Biochemist: The target is an ArsR-type helix-turn-helix domain protein from Planctomycetaceae. Its sequence: MEEKTDASARPIECAEKLKVLGEPIRFRLIEALQAGSMAVGDLAELLELPLMLVSHHLKVLLEYGFVQRQKEGRFVYYSLGDDVLRMNKLNLGCCELSFPASEDQRTKSGGEPL

The starting minibinder: PIPYEIKIVATDDGKEYTLISRNEFETDEEVEEYAEELMEGFKELLEVLLGKGLEFSYTVTKRPDQ

Predicted complex (target, then binder):
Amino acid sequence: MEEKTDASARPIECAEKLKVLGEPIRFRLIEALQAGSMAVGDLAELLELPLMLVSHHLKVLLEYGFVQRQKEGRFVYYSLGDDVLRMNKLNLGCCELSFPASEDQRTKSGGEPL
Amino acid sequence: PIPYEIKIVATDDGKEYTLISRNEFETDEEVEEYAEELMEGFKELLEVLLGKGLEFSYTVTKRPDQ
């Protein structure tokens, strides 16, 4: 109870969030969702991974606040949480991760060879 | 409790990746323990993304009132 709402930034919590992102599949999901919300099936096809495996990782990301889940009719969509990724910064609440300002990495504008 | 800033920098081929955490601690031992846990998590993340061979360093700064 106290852990969820008191905004206490425990050291373990931040290190846990880093480890959540340190899983290759989960990081690839975050990258894919930068372009916008996607259904679980589309993410599984994009990553060429089994649906159940992708669904599992998305639920972990949801639990830790990296994504949000929206149901529209019969489809479930995932998208990045608000404030999670802004430009070259990843906000974990308890800490902030900054990437290089270089435009050669992780660009969606077509400047980086895919 | 004293406010601390922990800044961890990883360098890969001249590119810098930075983790900044600001928390309050009562002892330097608590800060060191927290910094080691952050370093481990940050290293694990970056090694997945970039591979091994990164250079890591960190600094701890006491930030009284400011």

Where do they meet?

Structural biologist: The binder's second strand pairs with the target's C94 to P100 stretch, while its helix lies across a largely nonpolar, helical patch from target C14 to F27. Every structure and binding verdict here is computed, not measured.

Biochemist: Each design modifies the parent, the best so far. On the binder's pairing strand, K15 touches target P100, Y17 target F99 and P100, and L19 target L18, C95 and L97. K15L+Y17F+L19V: keep, cut, or indifferent?

Structural biologist: Cut; predicted binding worsens sharply, with no reliable placement. Valine may be too short to replace leucine against those nonpolar residues, but the substitutions can't be separated.

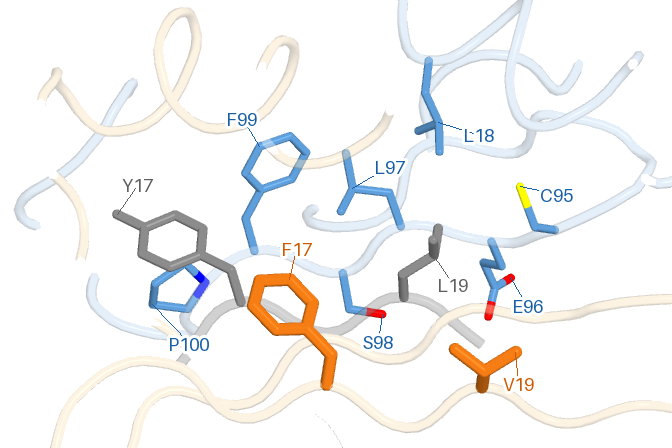
Overlay of L19V and Y17F near target L18 and C95 to P100, with old side chains gray, new ones orange and target residues blue. Only one of the repeated predictions is pictured each time, with dashes for its possible hydrogen bonds; the description keeps to bonds found in a majority of the models.

Biochemist: Binder K15 rests on target P100, and N23, further along the strand, grazes target C94. Can I order K15E+N23E without losing binding?

Structural biologist: Yes, it should hold steady. E15 keeps the proline contact and forms a salt bridge with target R106, E23 still grazes, and binder S21 picks up target C95. The charge pair may be too exposed to matter.

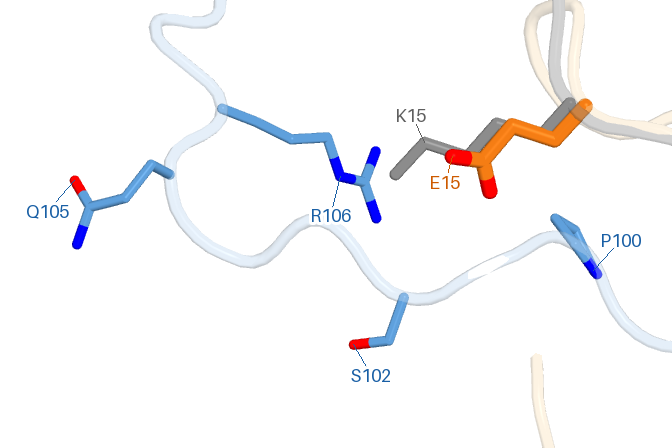
K15E with target P100 and R106.

Biochemist: The binder's strand residue R22 brushes target C94; its helix residues L38 and F42 meet target C14 and L97, respectively. What is the expected effect of R22W+L38F+F42W?

Structural biologist: Diminished binding is expected, and the docking becomes uncertain. All three add aromatic bulk, which may overcrowd the interface.

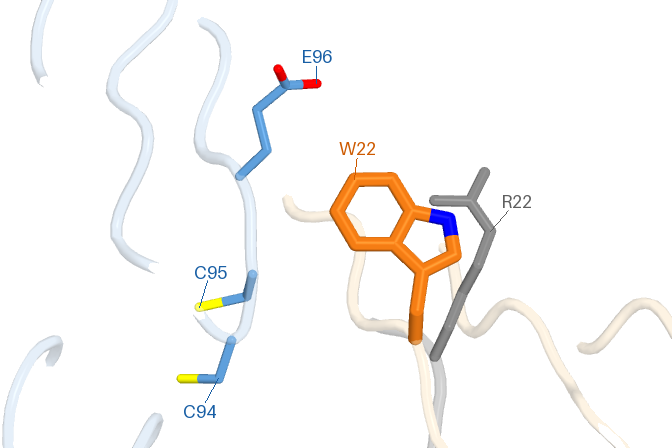
R22W with target C94, C95 and E96.

Biochemist: On the binder strand, E16 skims target S98 to P100, and S21 hydrogen-bonds to target C94's backbone. Does E16I+S21I hurt?

Structural biologist: Yes, predicted binding suffers badly, and no convincing complex emerges. Branched isoleucine may not fit where serine sits against the target, though E16I could contribute.

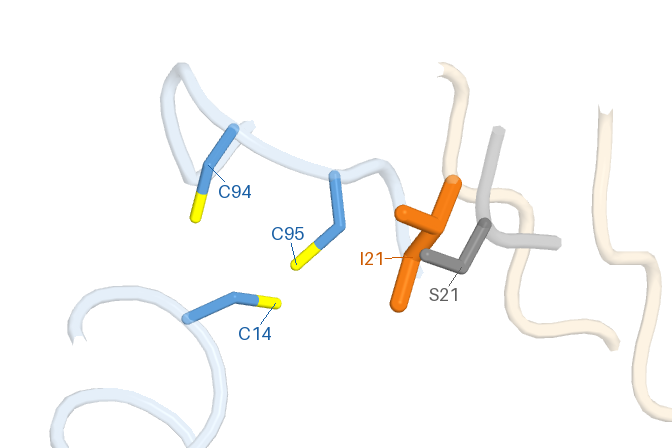
S21I with target C14, C94 and C95.

Biochemist: Binder E5, on the first strand, has no lasting contact, E16 only skims the target, and T18 pairs backbones with target S98. Briefly: E5R+E16P+T18I and binding?

Structural biologist: Heavily impaired in the prediction. Without a trustworthy binding mode, there are no contacts to explain why.

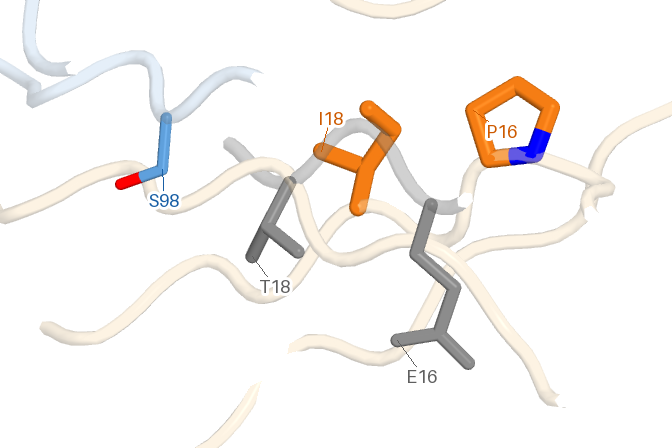
Overlay of T18I and E16P near target S98.

Biochemist: The binder's strand residue F25 makes no steady contact, and L49, on its helix, leans on target F27. Your call on F25L+L49A?

Structural biologist: Indifferent; predicted binding is flat. L25 grazes target P11, and A49 still reaches target F27. Binder V48 gains that ring too, and L38 gains target A15, perhaps offsetting the smaller side chain.

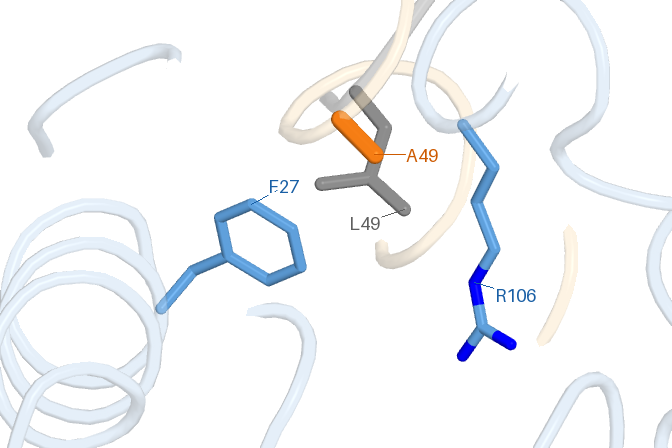
L49A with target F27 and R106.

Biochemist: Binder E16 lies at the interface's edge, while Y58 and K62, on the third strand, stay clear of the target. Is E16T+Y58M+K62R safe to order?

Structural biologist: Yes, binding should stay level. T16 skims the same residues and the others remain unengaged, so the target probably sees little difference.

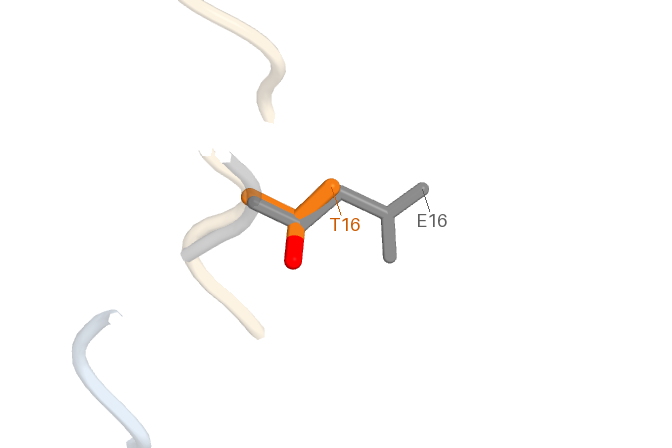
E16T, with no target residue close enough to draw.

Biochemist: Binder T18 bonds to target S98 through the backbone; S57, on the third strand, has no regular partner. What should my report say about T18I+S57T?

Structural biologist: No effect expected. I18 keeps the bond, T57 stays clear, and binder S21 adds target C95. Strand pairing uses main-chain atoms, so another β-branched residue can plausibly serve.

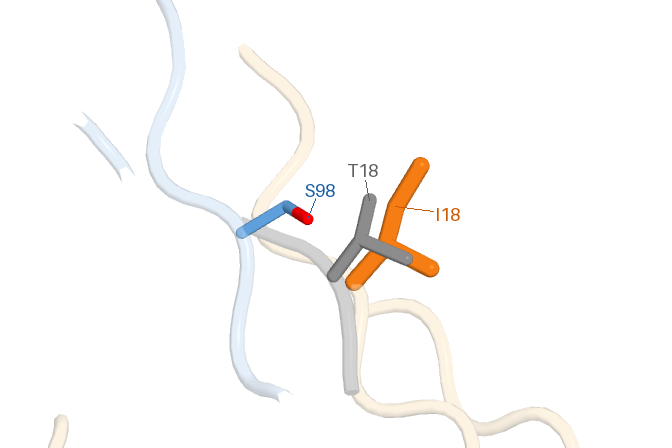
T18I with target S98.

Biochemist: Binder F25 is unengaged, and F42 sits against target L97. Before I order F25L+F42W, does it harm binding?

Structural biologist: No, it's predicted to be essentially neutral. L25 brushes target P11, and W42 spans target L97 and F99. Tryptophan apparently fits, so the earlier aromatic trio's loss more likely involves R22W, L38F or their combination with it.

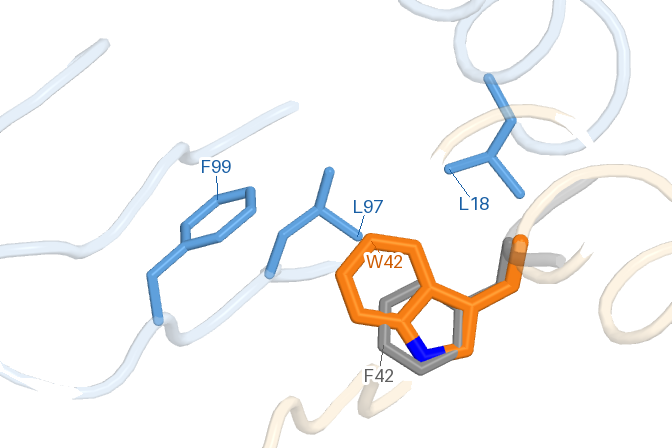
F42W with target L18, L97 and F99.

Biochemist: On the binder helix, Y34 lightly touches target C14 and C94, and E37 target A15. In brief, Y34K+E37K?

Structural biologist: No predicted effect. K34 forms a salt bridge with target E13, and K37 still just reaches target A15. Water may be competing with this charge pair too.

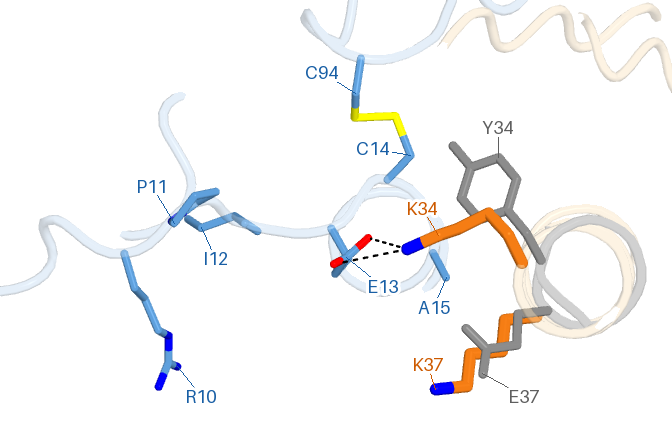
Y34K and E37K with target R10 to A15 and C94.

Biochemist: Binder K15 contacts target P100; on the helix, E44 grazes target K19 and L49 meets target F27. Keep or cut K15E+E44V+L49M?

Structural biologist: Keep; predicted binding improves, making this the parent. E15 and M49 retain their partners, V44 settles onto target G22, and binder S21 and V48 gain target C95 and F27, respectively. Glycine leaves room for a nonpolar neighbour, so valine is a plausible contributor, though not isolated.

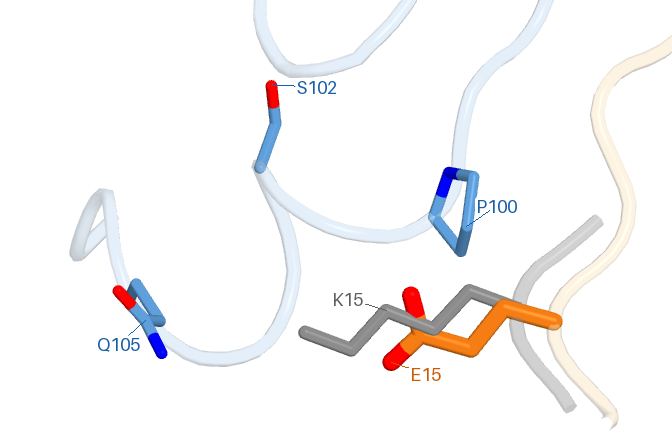
K15E with target P100, S102 and Q105.

Biochemist: Binder E16 still skims target S98 to P100, and F42 contacts target L97. Can I order E16P+F42L without worry?

Structural biologist: Yes, binding should improve, and both carry forward. Each keeps the same partners, so contacts don't explain the gain. Proline might stiffen the strand's beginning, or leucine might nest better against target L97.

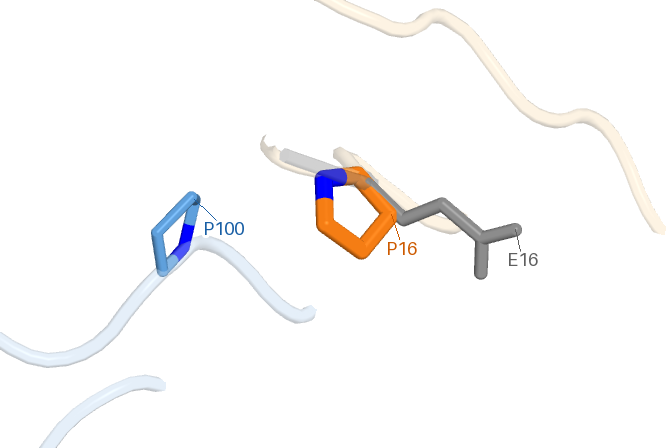
E16P with target P100.

Biochemist: Binder Y17 covers target F99 and P100, L19 touches target C95 and L97, and I20 pairs backbones with target E96. What do you expect from Y17R+L19S+I20V?

Structural biologist: Greatly diminished binding is expected, and the binder shifts. R17 disengages, S19 only grazes target L97 and S98, and V20 loses its pairing. Binder T18 and S21 lose their hydrogen bonds, and E15 leaves target P100. The nonpolar packing at 17 and 19 probably holds the strand in register.

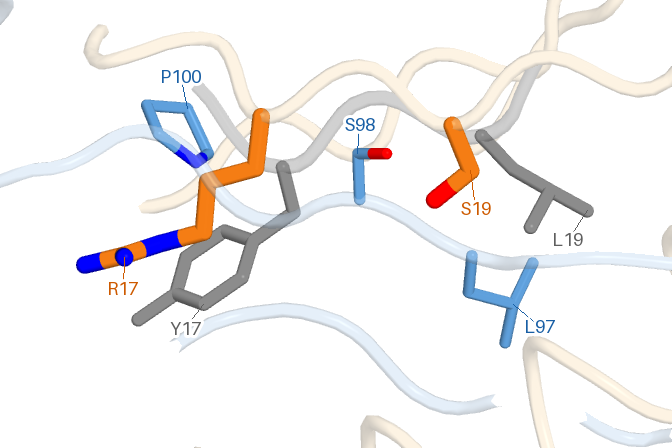
Overlay of Y17R and L19S near target L97, S98 and P100.

Biochemist: Binder I20 pairs with target E96; on the helix, E37 brushes target A15 and E40 forms a salt bridge with target K19. Does I20L+E37R+E40H hurt?

Structural biologist: No, it's about neutral in the model. L20 keeps the pairing, H40 loses its salt bridge, and R37 makes one with target E13. Binder Y34 moves from target P11 to target E13 and C14, binder F25 also leaves that proline, and binder L42 gains target L18. The exchanges may cancel.

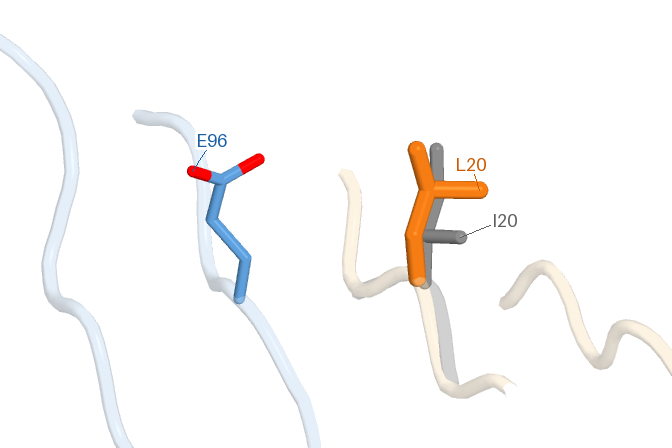
I20L with target E96.

Biochemist: Binder Y17 lies on target F99 and P100, L38 on target C14 and A15, and V48 on target G22, P24 and F27. Briefly: Y17K+L38F+V48K?

Structural biologist: Predicted binding is severely impaired, with no dependable docking. The lysines put charges against nonpolar surfaces, and phenylalanine may crowd the target helix; any could be responsible.

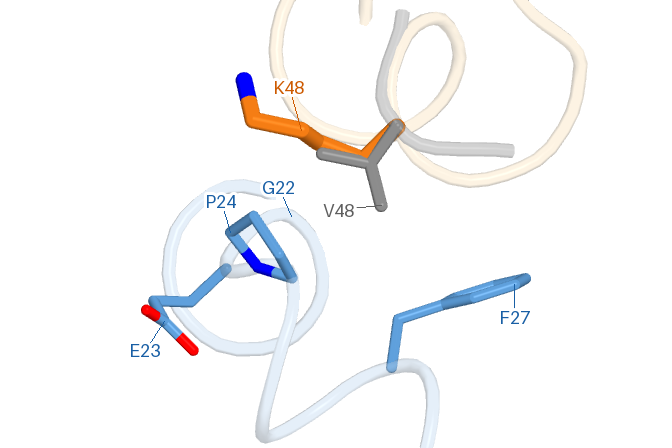
Overlay of V48K near target G22, E23, P24 and F27.

Biochemist: Binder E26 in a loop, V31 in the helix and K62 in the third strand all lack steady target contacts. Your call on E26K+V31A+K62I?

Structural biologist: Keep; modelled binding improves, so this becomes the parent. None of the new residues engages the target either. An effect on the binder's own fold is possible, but the contacts give no answer.

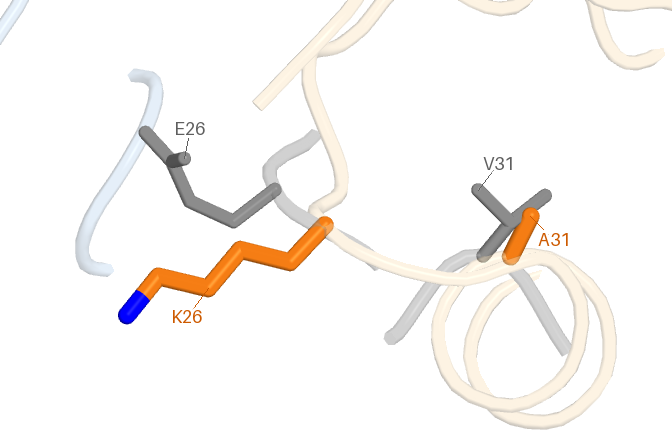
E26K and V31A, with no target residue close enough to draw.

Biochemist: Binder D12, on the first strand, is away from the target; S21 bonds to target C94's backbone and touches target C95. Can I safely order D12H+S21A?

Structural biologist: Yes, binding should hold, though the parent stays. H12 remains clear, and A21 keeps the packing without the hydrogen bond. Binder F25 loses target P11, and Y34 loses its bond to that proline and its contact with target I12. Given the isoleucine design, smallness at 21 may matter more than the hydroxyl.

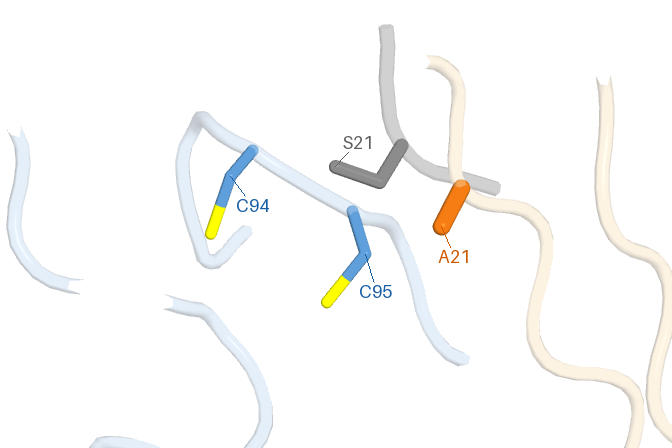
S21A with target C94 and C95.

Biochemist: Binder T18 pairs with target S98, N23 grazes target P11, and E37 now rests on target I12. What is expected of T18I+N23E+E37K?

Structural biologist: Much weaker predicted binding, with the binder displaced. I18 and E23 lose contact, and K37 merely brushes target K19. Each substitution appears in an earlier neutral design, so the combination or the changed parent may be responsible.

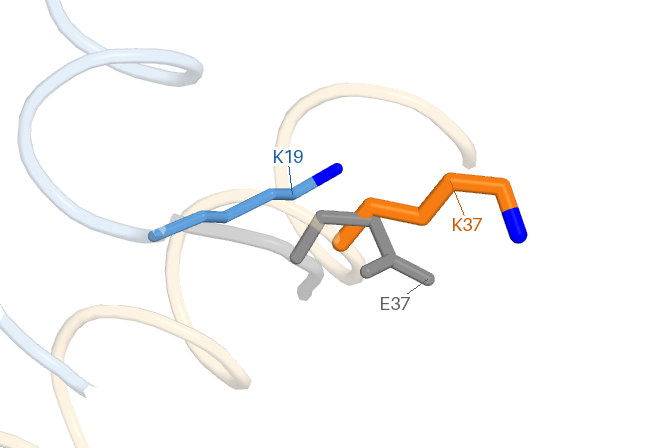
Overlay of E37K near target K19.

Biochemist: Which design is best overall?

Structural biologist: The parent carrying K15E+E16P+E26K+V31A+F42L+E44V+L49M+K62I, predicted to bind far better than the start, with a confidently modelled interface: PIPYEIKIVATDDGEPYTLISRNEFKTDEEAEEYAEELMEGLKVLLEVMLGKGLEFSYTVTIRPDQ

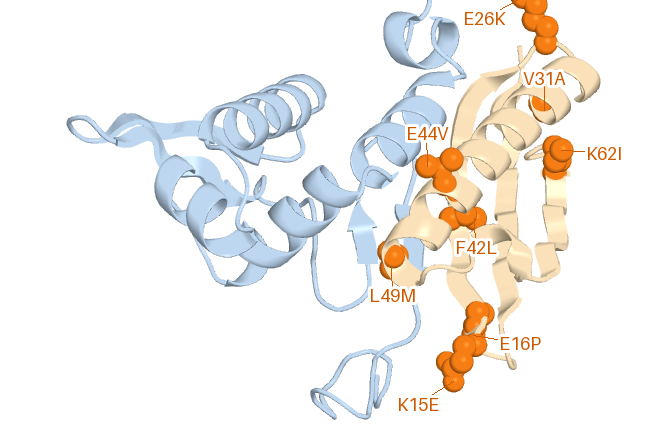
The final complex, target pale blue and binder pale orange, with substituted side chains as orange spheres.

Biochemist: So what does this target want?

Structural biologist: The predictions favor a strand whose positions 18 and 20 pair backbones with target S98 and E96. Alongside, they favor binder Y17 over target F99 and P100, leucine at 19 against target C95 and L97, and a small residue at 21.

On the binder helix, they favor nonpolar side chains: L38 on target C14 and A15, L42 on target L97, and V44, L45, V48 and M49 across the patch around target G22 and F27. Positions 42 and 49 tolerate varied sizes. At the edge, binder F25, Y34 and E37 cover target P11 and I12, while designs adding salt bridges show no predicted gain.

They argue against charge at binder 17 or 48, shrinking 19, and extra bulk at 21 or 38, although each warning comes from combined substitutions. Even substitutions tolerated before need rechecking together in a new parent.